The target is a ParB/Sulfiredoxin domain-containing protein from Vibrio.

Target sequence: MEGFLKKFVEEHGVNTGFESSKLSLDDKLEKLSIDDKKKSDLQTCICKIVSFEVSDQAPIKKKIALDDLVGMNRSFAKQSPNWLDVLESTHKPNSFDNFTNLEAFIDYMDKLSTDTLPVVTEKDGKYYICGEGKHRLTIAKCIGVKTLDVLVRQTK

Starting minibinder: MNMFEFLLRELREDPNVLREIKEFAEEYLDNTEEDTPEIRRSRRHAEEILRILNGGSPNAREQVRRLLERIVAQ

A model of the two together, with the target as the first chain:
Amino acid sequence: MEGFLKKFVEEHGVNTGFESSKLSLDDKLEKLSIDDKKKSDLQTCICKIVSFEVSDQAPIKKKIALDDLVGMNRSFAKQSPNWLDVLESTHKPNSFDNFTNLEAFIDYMDKLSTDTLPVVTEKDGKYYICGEGKHRLTIAKCIGVKTLDVLVRQTK
Amino acid sequence: MNMFEFLLRELREDPNVLREIKEFAEEYLDNTEEDTPEIRRSRRHAEEILRILNGGSPNAREQVRRLLERIVAQ
Repeated sequence: MEGFLKKFVEEHGVNTGFESSKLSLDDKLEKLSIDDKKKSDLQTCICKIVSFEVSDQAPIKKKIALDDLVGMNRSFAKQSPNWLDVLESTHKPNSFDNFTNLEAFIDYMDKLSTDTLPVVTEKDGKYYICGEGKHRLTIAKCIGVKTLDVLVRQTK
Repeated sequence: MNMFEFLLRELREDPNVLREIKEFAEEYLDNTEEDTPEIRRSRRHAEEILRILNGGSPNAREQVRRLLERIVAQ
């Protein structure tokens, strides 16, 4: 927690409107059934932090390969994070209870309407988390989902 | 003071804080779940702020200020 959020909490005490329960990385790995081999693979897999300007054109629904999900078009506190660092930063406990394995995750995602799909930015055939959907996209990447329906926004 | 009143105050005191406002909105979305109508509305407002700031508009500061004024007036 940095910047204005930290300043707001310091000035007003407990932040009204949100609270997170922090799970350890090990707790998350256990809940998602991520074994040591996959953990090691994720430690070497870089999440590129970028800052692309995004077109205001309507997003396009597209099925993407998660091997092409390579980063975030958003802020991140750590320099040069890997995908475990991104997973560790996620603090929605209910999401981890609902996504205990690949089958459960796919069932959840198959029931989503188009307007609730995760959003990514596309540049040069690669995809970057953009806005809503960080937790779902990070979980999908970490548990080995191969493809996923998303909403794609173009760069300017 | 709620968080949008806080952001409006900060923007009025220093017009060069758009990066900080962007980071606040991103952190809010990362740390909240849509548990209540109030939280869902606040998350929509955070997304509106991010759409403006990600668009690269030269008048983004004025657009964010007007949006925050509307939110606070509700």

All structures and binding changes here come from computer prediction, not laboratory measurement.

The first variant combines binder mutations F6K and D30P and is predicted to bind far worse than the starting design. Originally, binder Phe6 rests against target Phe4, Lys7 and Phe8, while binder Asp30 forms salt bridges with target Arg74 and Lys134. The variant cannot be placed reliably; either a charge among aromatic rings or a proline in the second helix could be responsible.

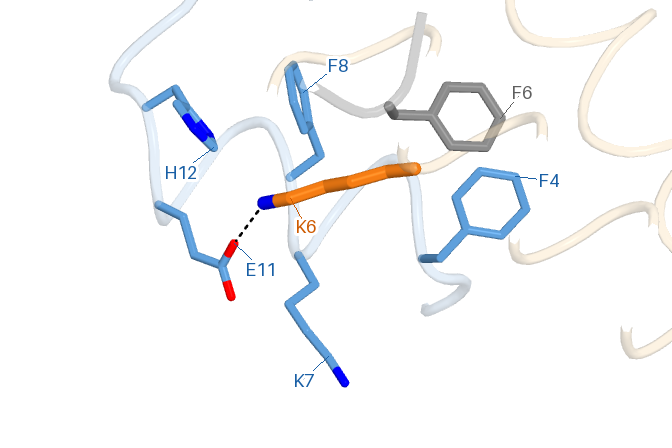
F6K beside target Phe4, Lys7 and Phe8, with the old side chain gray, the new one orange and target residues blue. In every panel, a dashed line is a polar contact in that particular model; the text follows the consensus of the predictions, so the two can differ.

E20I with G56A is expected to hurt binding. Binder Glu20, in the second helix, lies against target Phe4, and loop residue Gly56 grazes target Glu53 and Lys156. Isoleucine might seem a good neighbor for phenylalanine, but no dependable complex emerges to explain the loss.

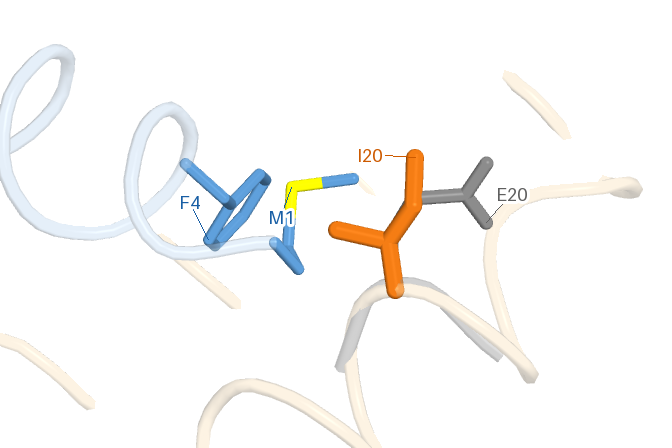
E20I near target Met1 and Phe4.

With V17L and E33T, computed binding goes down. Both are binder loop positions: Val17 meets target Phe4, and Glu33 meets target Lys92. The new contacts are uncertain, though threonine gives up a negative charge beside that lysine.

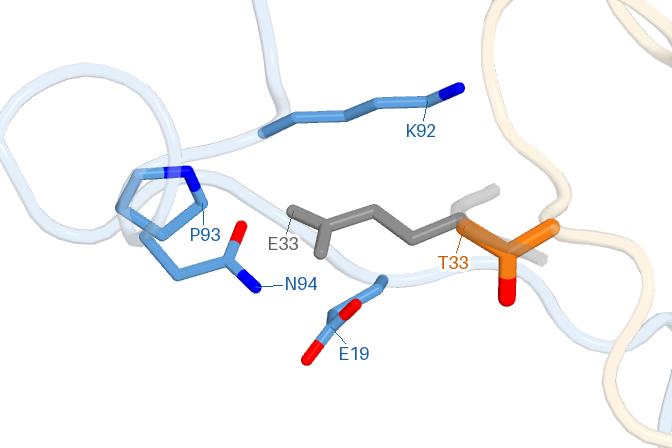
E33T with target Glu19, Lys92, Pro93 and Asn94.

F6I plus N54V leaves predicted binding about unchanged, so the starting design remains the current lead. Binder Ile6 keeps target Phe8 but trades Phe4 and Lys7 for His12 and Val14, and binder Arg9 loses its salt bridge to target Glu11. Binder position 54 retains its backbone-to-backbone hydrogen bond with target Val54, a link that needs no particular side chain.

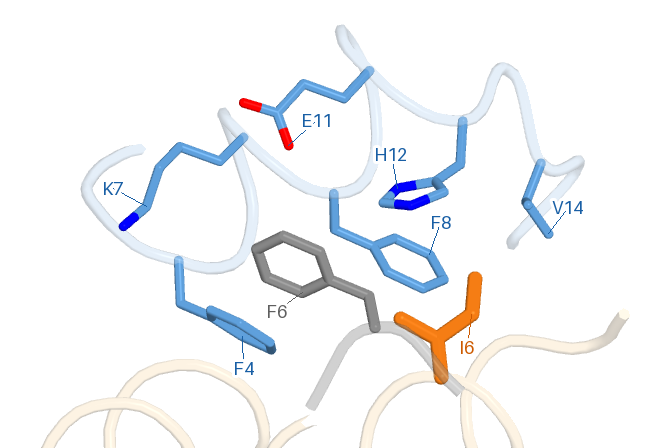
F6I among target Phe4, Phe8, His12 and Val14.

M1N with E20V is predicted to impair binding. Binder Met1 had touched target His12, and binder Glu20 target Phe4; the variant's placement is unclear. Branched side chains such as valine and isoleucine may suit helical position 20 poorly, though neither is tested alone.

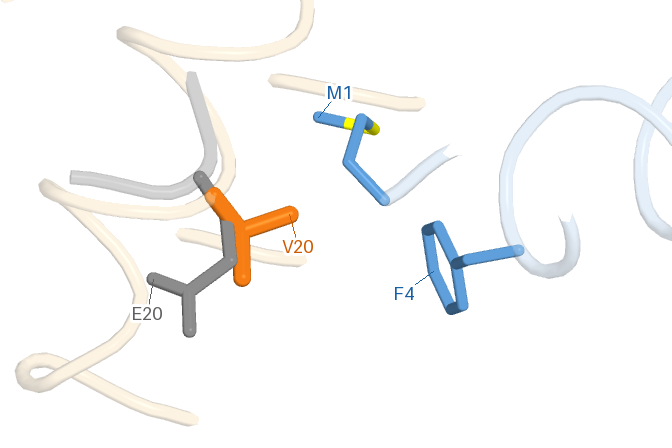
E20V beside target Met1 and Phe4.

Predicted binding is reduced by K22L and E27P. In the binder's second helix, Lys22 only brushes target Ser51, whereas Glu27 leans on target Leu5. No reliable arrangement results, perhaps because proline lacks the backbone hydrogen that a helix needs.

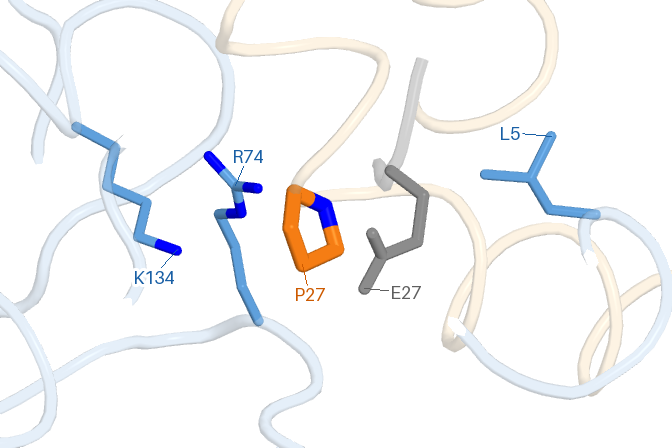
E27P overlaid on the earlier design's pose, near target Leu5, Arg74 and Lys134.

The variant carrying E10L and E23D is predicted to bind worse. Binder Glu10, in the first helix, contacts target Phe4 and pairs with Lys7, while binder Glu23 hardly reaches target Ser75. The new geometry is uncertain, but losing that salt bridge may outweigh relieving the repulsion between position 10 and target Glu11.

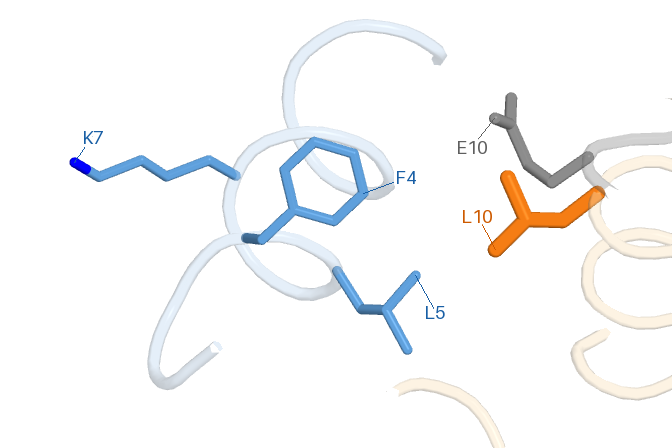
E10L with target Phe4, Leu5 and Lys7.

D30Q together with E33F lowers computed binding. The pair removes two binder acids facing a basic patch of target Arg74, Lys134 and Lys92. Lost charge pairing is a plausible cause, although there is no trustworthy complex to inspect.

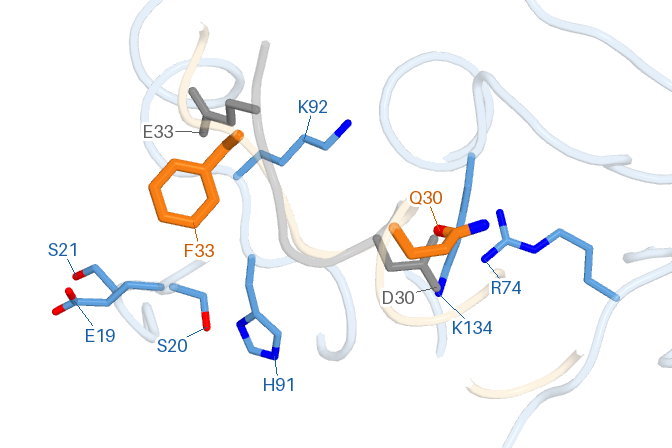
D30Q and E33F overlaid on the earlier design's pose, near target Arg74, Lys92 and Lys134.

N2A with V17S makes little difference to predicted binding and is not kept. Binder Ala2 settles against target Phe8, while binder Met1 leaves target His12. Binder Ser17 still touches target Phe4, suggesting that this loop position need not be hydrophobic.

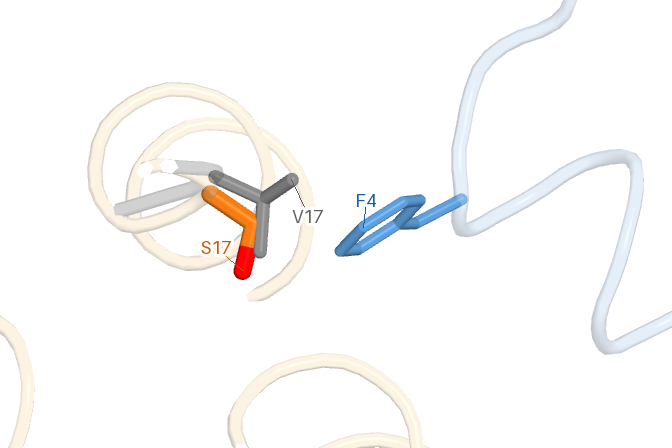
V17S next to target Phe4.

E33R alone is expected to hurt binding. Binder Glu33 sits against target Lys92, and arginine reverses its charge. The variant's contacts cannot be trusted, but repulsion from the lysine is a reasonable inference.

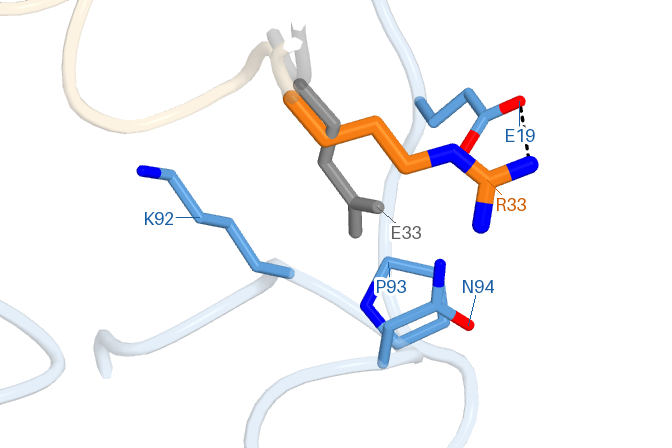
E33R near target Glu19, Lys92, Pro93 and Asn94.

M3P with N31Y is predicted to improve binding and becomes the current lead. Binder Pro3 touches target Phe8, as methionine did. In the second helix, binder Asn31 reached only target Phe18; tyrosine also nestles against target Met1, Leu5, Ser20 and His91, hydrogen-bonds to the backbone of target Met1, and pairs backbones with target Glu19. Filling this pocket probably helps, though the two mutations are not separated.

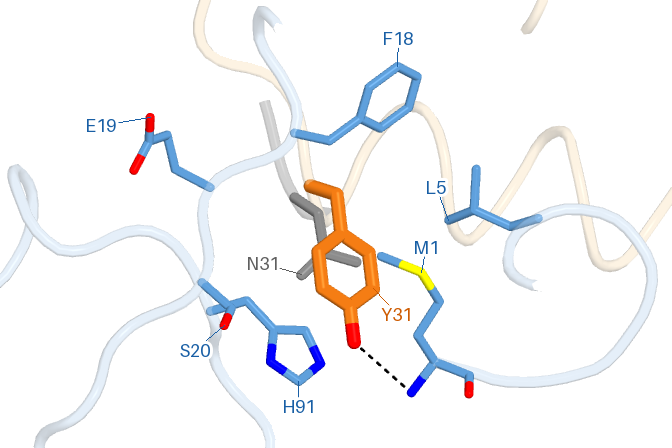
N31Y among target Met1, Leu5, Phe18, Glu19, Ser20 and His91.

Adding L7K and E33D sends computed binding sharply down. Binder Leu7 lies at the edge of target Phe4, where lysine may disturb hydrophobic packing. Aspartate keeps the charge of binder Glu33 but shortens its reach toward target Lys92. Without a credible complex, both explanations are tentative.

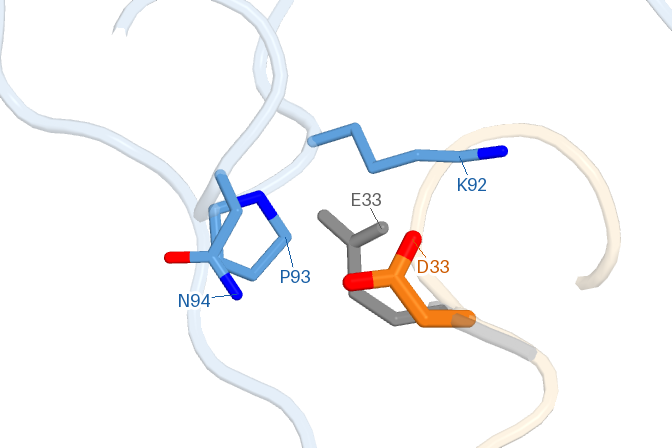
E33D beside target Lys92, Pro93 and Asn94.

With E34P and N54Q, predicted binding is improved, and both are carried forward. Binder loop residue Glu34 sat near the like-charged target Glu132; proline removes that charge and makes no lasting contact. In the third helix, binder Gln54 keeps its hold on target Val54 and adds hydrogen bonds to target Arg153 and the backbones of Asn73 and Cys130. Either change could account for the gain.

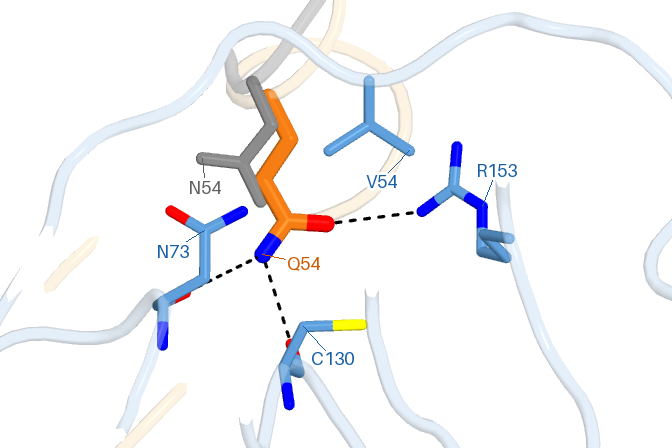
N54Q with target Val54, Asn73, Cys130 and Arg153.

L7E plus Y31F is predicted to bind far worse. Lacking the hydroxyl, binder Phe31 loses the current lead's hydrogen bonds to target Met1 and His91 and touches only Phe18 and His91. Binder Glu7 presses a charge against target Phe4, while binder Pro3 loses target Phe8. Both mutations may contribute.

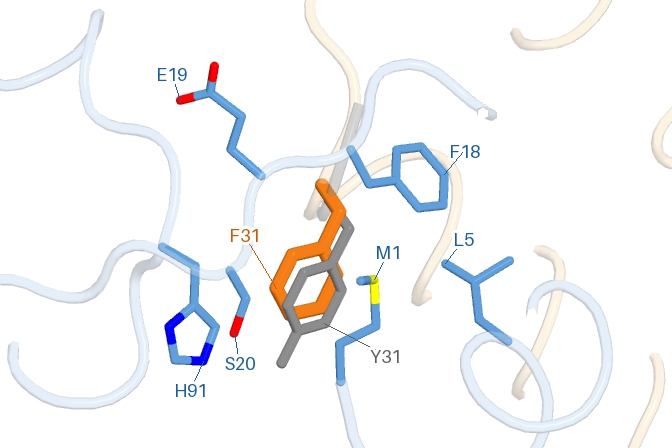
Y31F among target Met1, Leu5, Phe18 and His91.

E26A with D30E is expected to hurt binding greatly. Binder Glu26 hydrogen-bonds with target Arg74 and Ser75, and binder Asp30 bridges target Arg74 and Lys134. The variant finds no convincing placement. Alanine removes a polar side chain, and glutamate, although still acidic, may be too long for position 30.

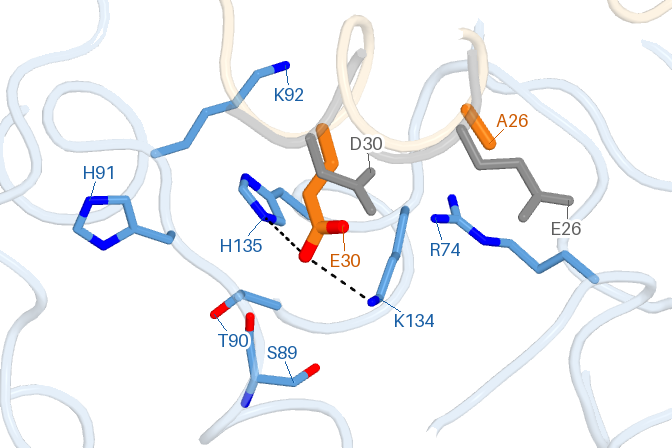
D30E and E26A near target Arg74, Lys92, Lys134 and His135.

Computed binding goes up with E47R, which joins the current lead. Binder Glu47, in the third helix, hydrogen-bonded to the backbone of target Glu132 but put two negative charges together. Arginine forms a salt bridge there instead, the likely source of the gain. Elsewhere, binder Glu26 exchanges its hydrogen bonds for a salt bridge with target Arg74, and binder Glu23 takes over bonding to target Ser75.

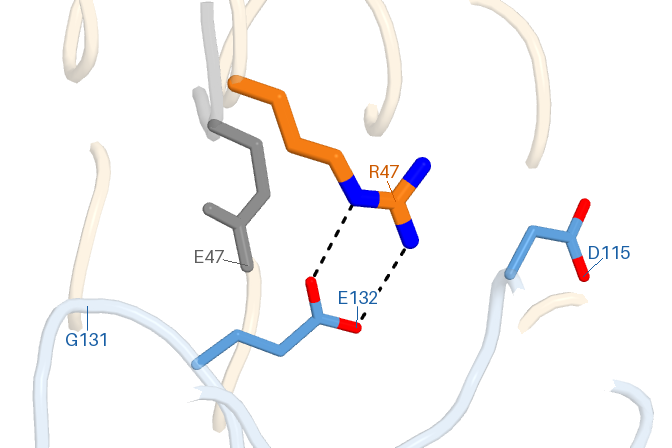
E47R beside target Asp115, Gly131 and Glu132.

A46M with Q54L is predicted to bind better, and both are kept. Binder position 46, in the third helix, has no persistent target contact before or after. Binder Leu54 preserves the packing and backbone bond with target Val54 but drops the hydrogen bond to target Arg153. These contacts do not explain the improvement.

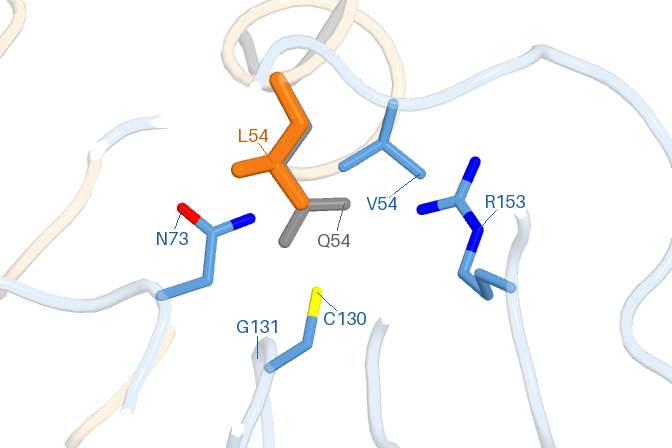
Q54L near target Val54, Asn73, Cys130 and Arg153.

E23V leaves predicted binding essentially unchanged and is not adopted. Binder Glu23 hydrogen-bonds to target Ser75, whereas valine only skims it, so that bond appears dispensable.

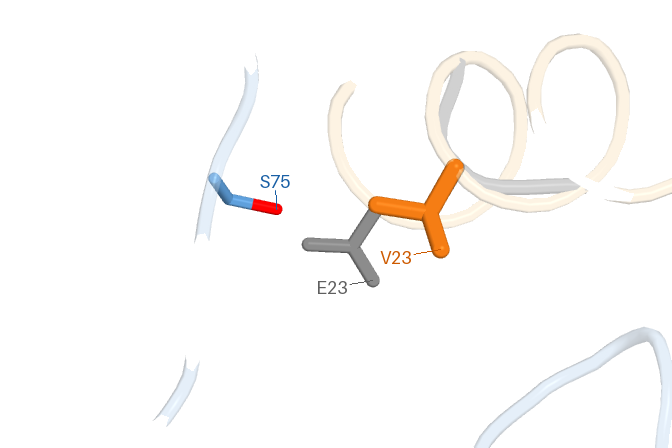
E23V next to target Ser75.

The best design overall carries M3P, N31Y, E34P, A46M, E47R and N54L. It is predicted to bind far better than the start, with a confidently modelled interface.

Final sequence: MNPFEFLLRELREDPNVLREIKEFAEEYLDYTEPDTPEIRRSRRHMREILRILLGGSPNAREQVRRLLERIVAQ

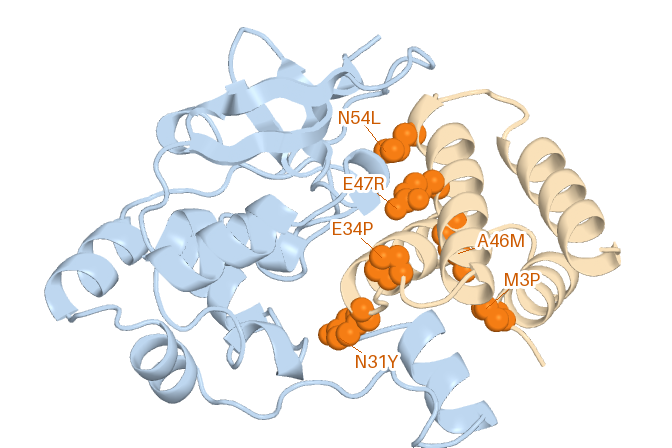
The final complex, with the target pale blue, the binder pale orange and side chains that differ from the start as orange spheres.

The predictions favor a binder that covers target Phe4, Leu5 and Phe8 with hydrophobic side chains, here Phe6, Ile21 and Phe24, and sets a tyrosine at position 31 against target Met1, Phe18 and His91. They also favor matched charges: binder Glu26 and Asp30 toward target Arg74, binder Glu33 toward target Lys92, binder Glu10 toward target Lys7, and binder Arg43 and Arg47 toward target Glu132. Binder position 54 pairs backbones with target Val54 with every side chain tried, and is leucine in the best design.

The clearest things to avoid in the binder are arginine at 33 and an acid facing target Glu132. Less certainly, because the evidence comes from paired mutations, the predictions disfavor charges at 6 or 7, valine or isoleucine at 20, proline within the second helix, replacing Asp30, and removing the hydroxyl of Tyr31.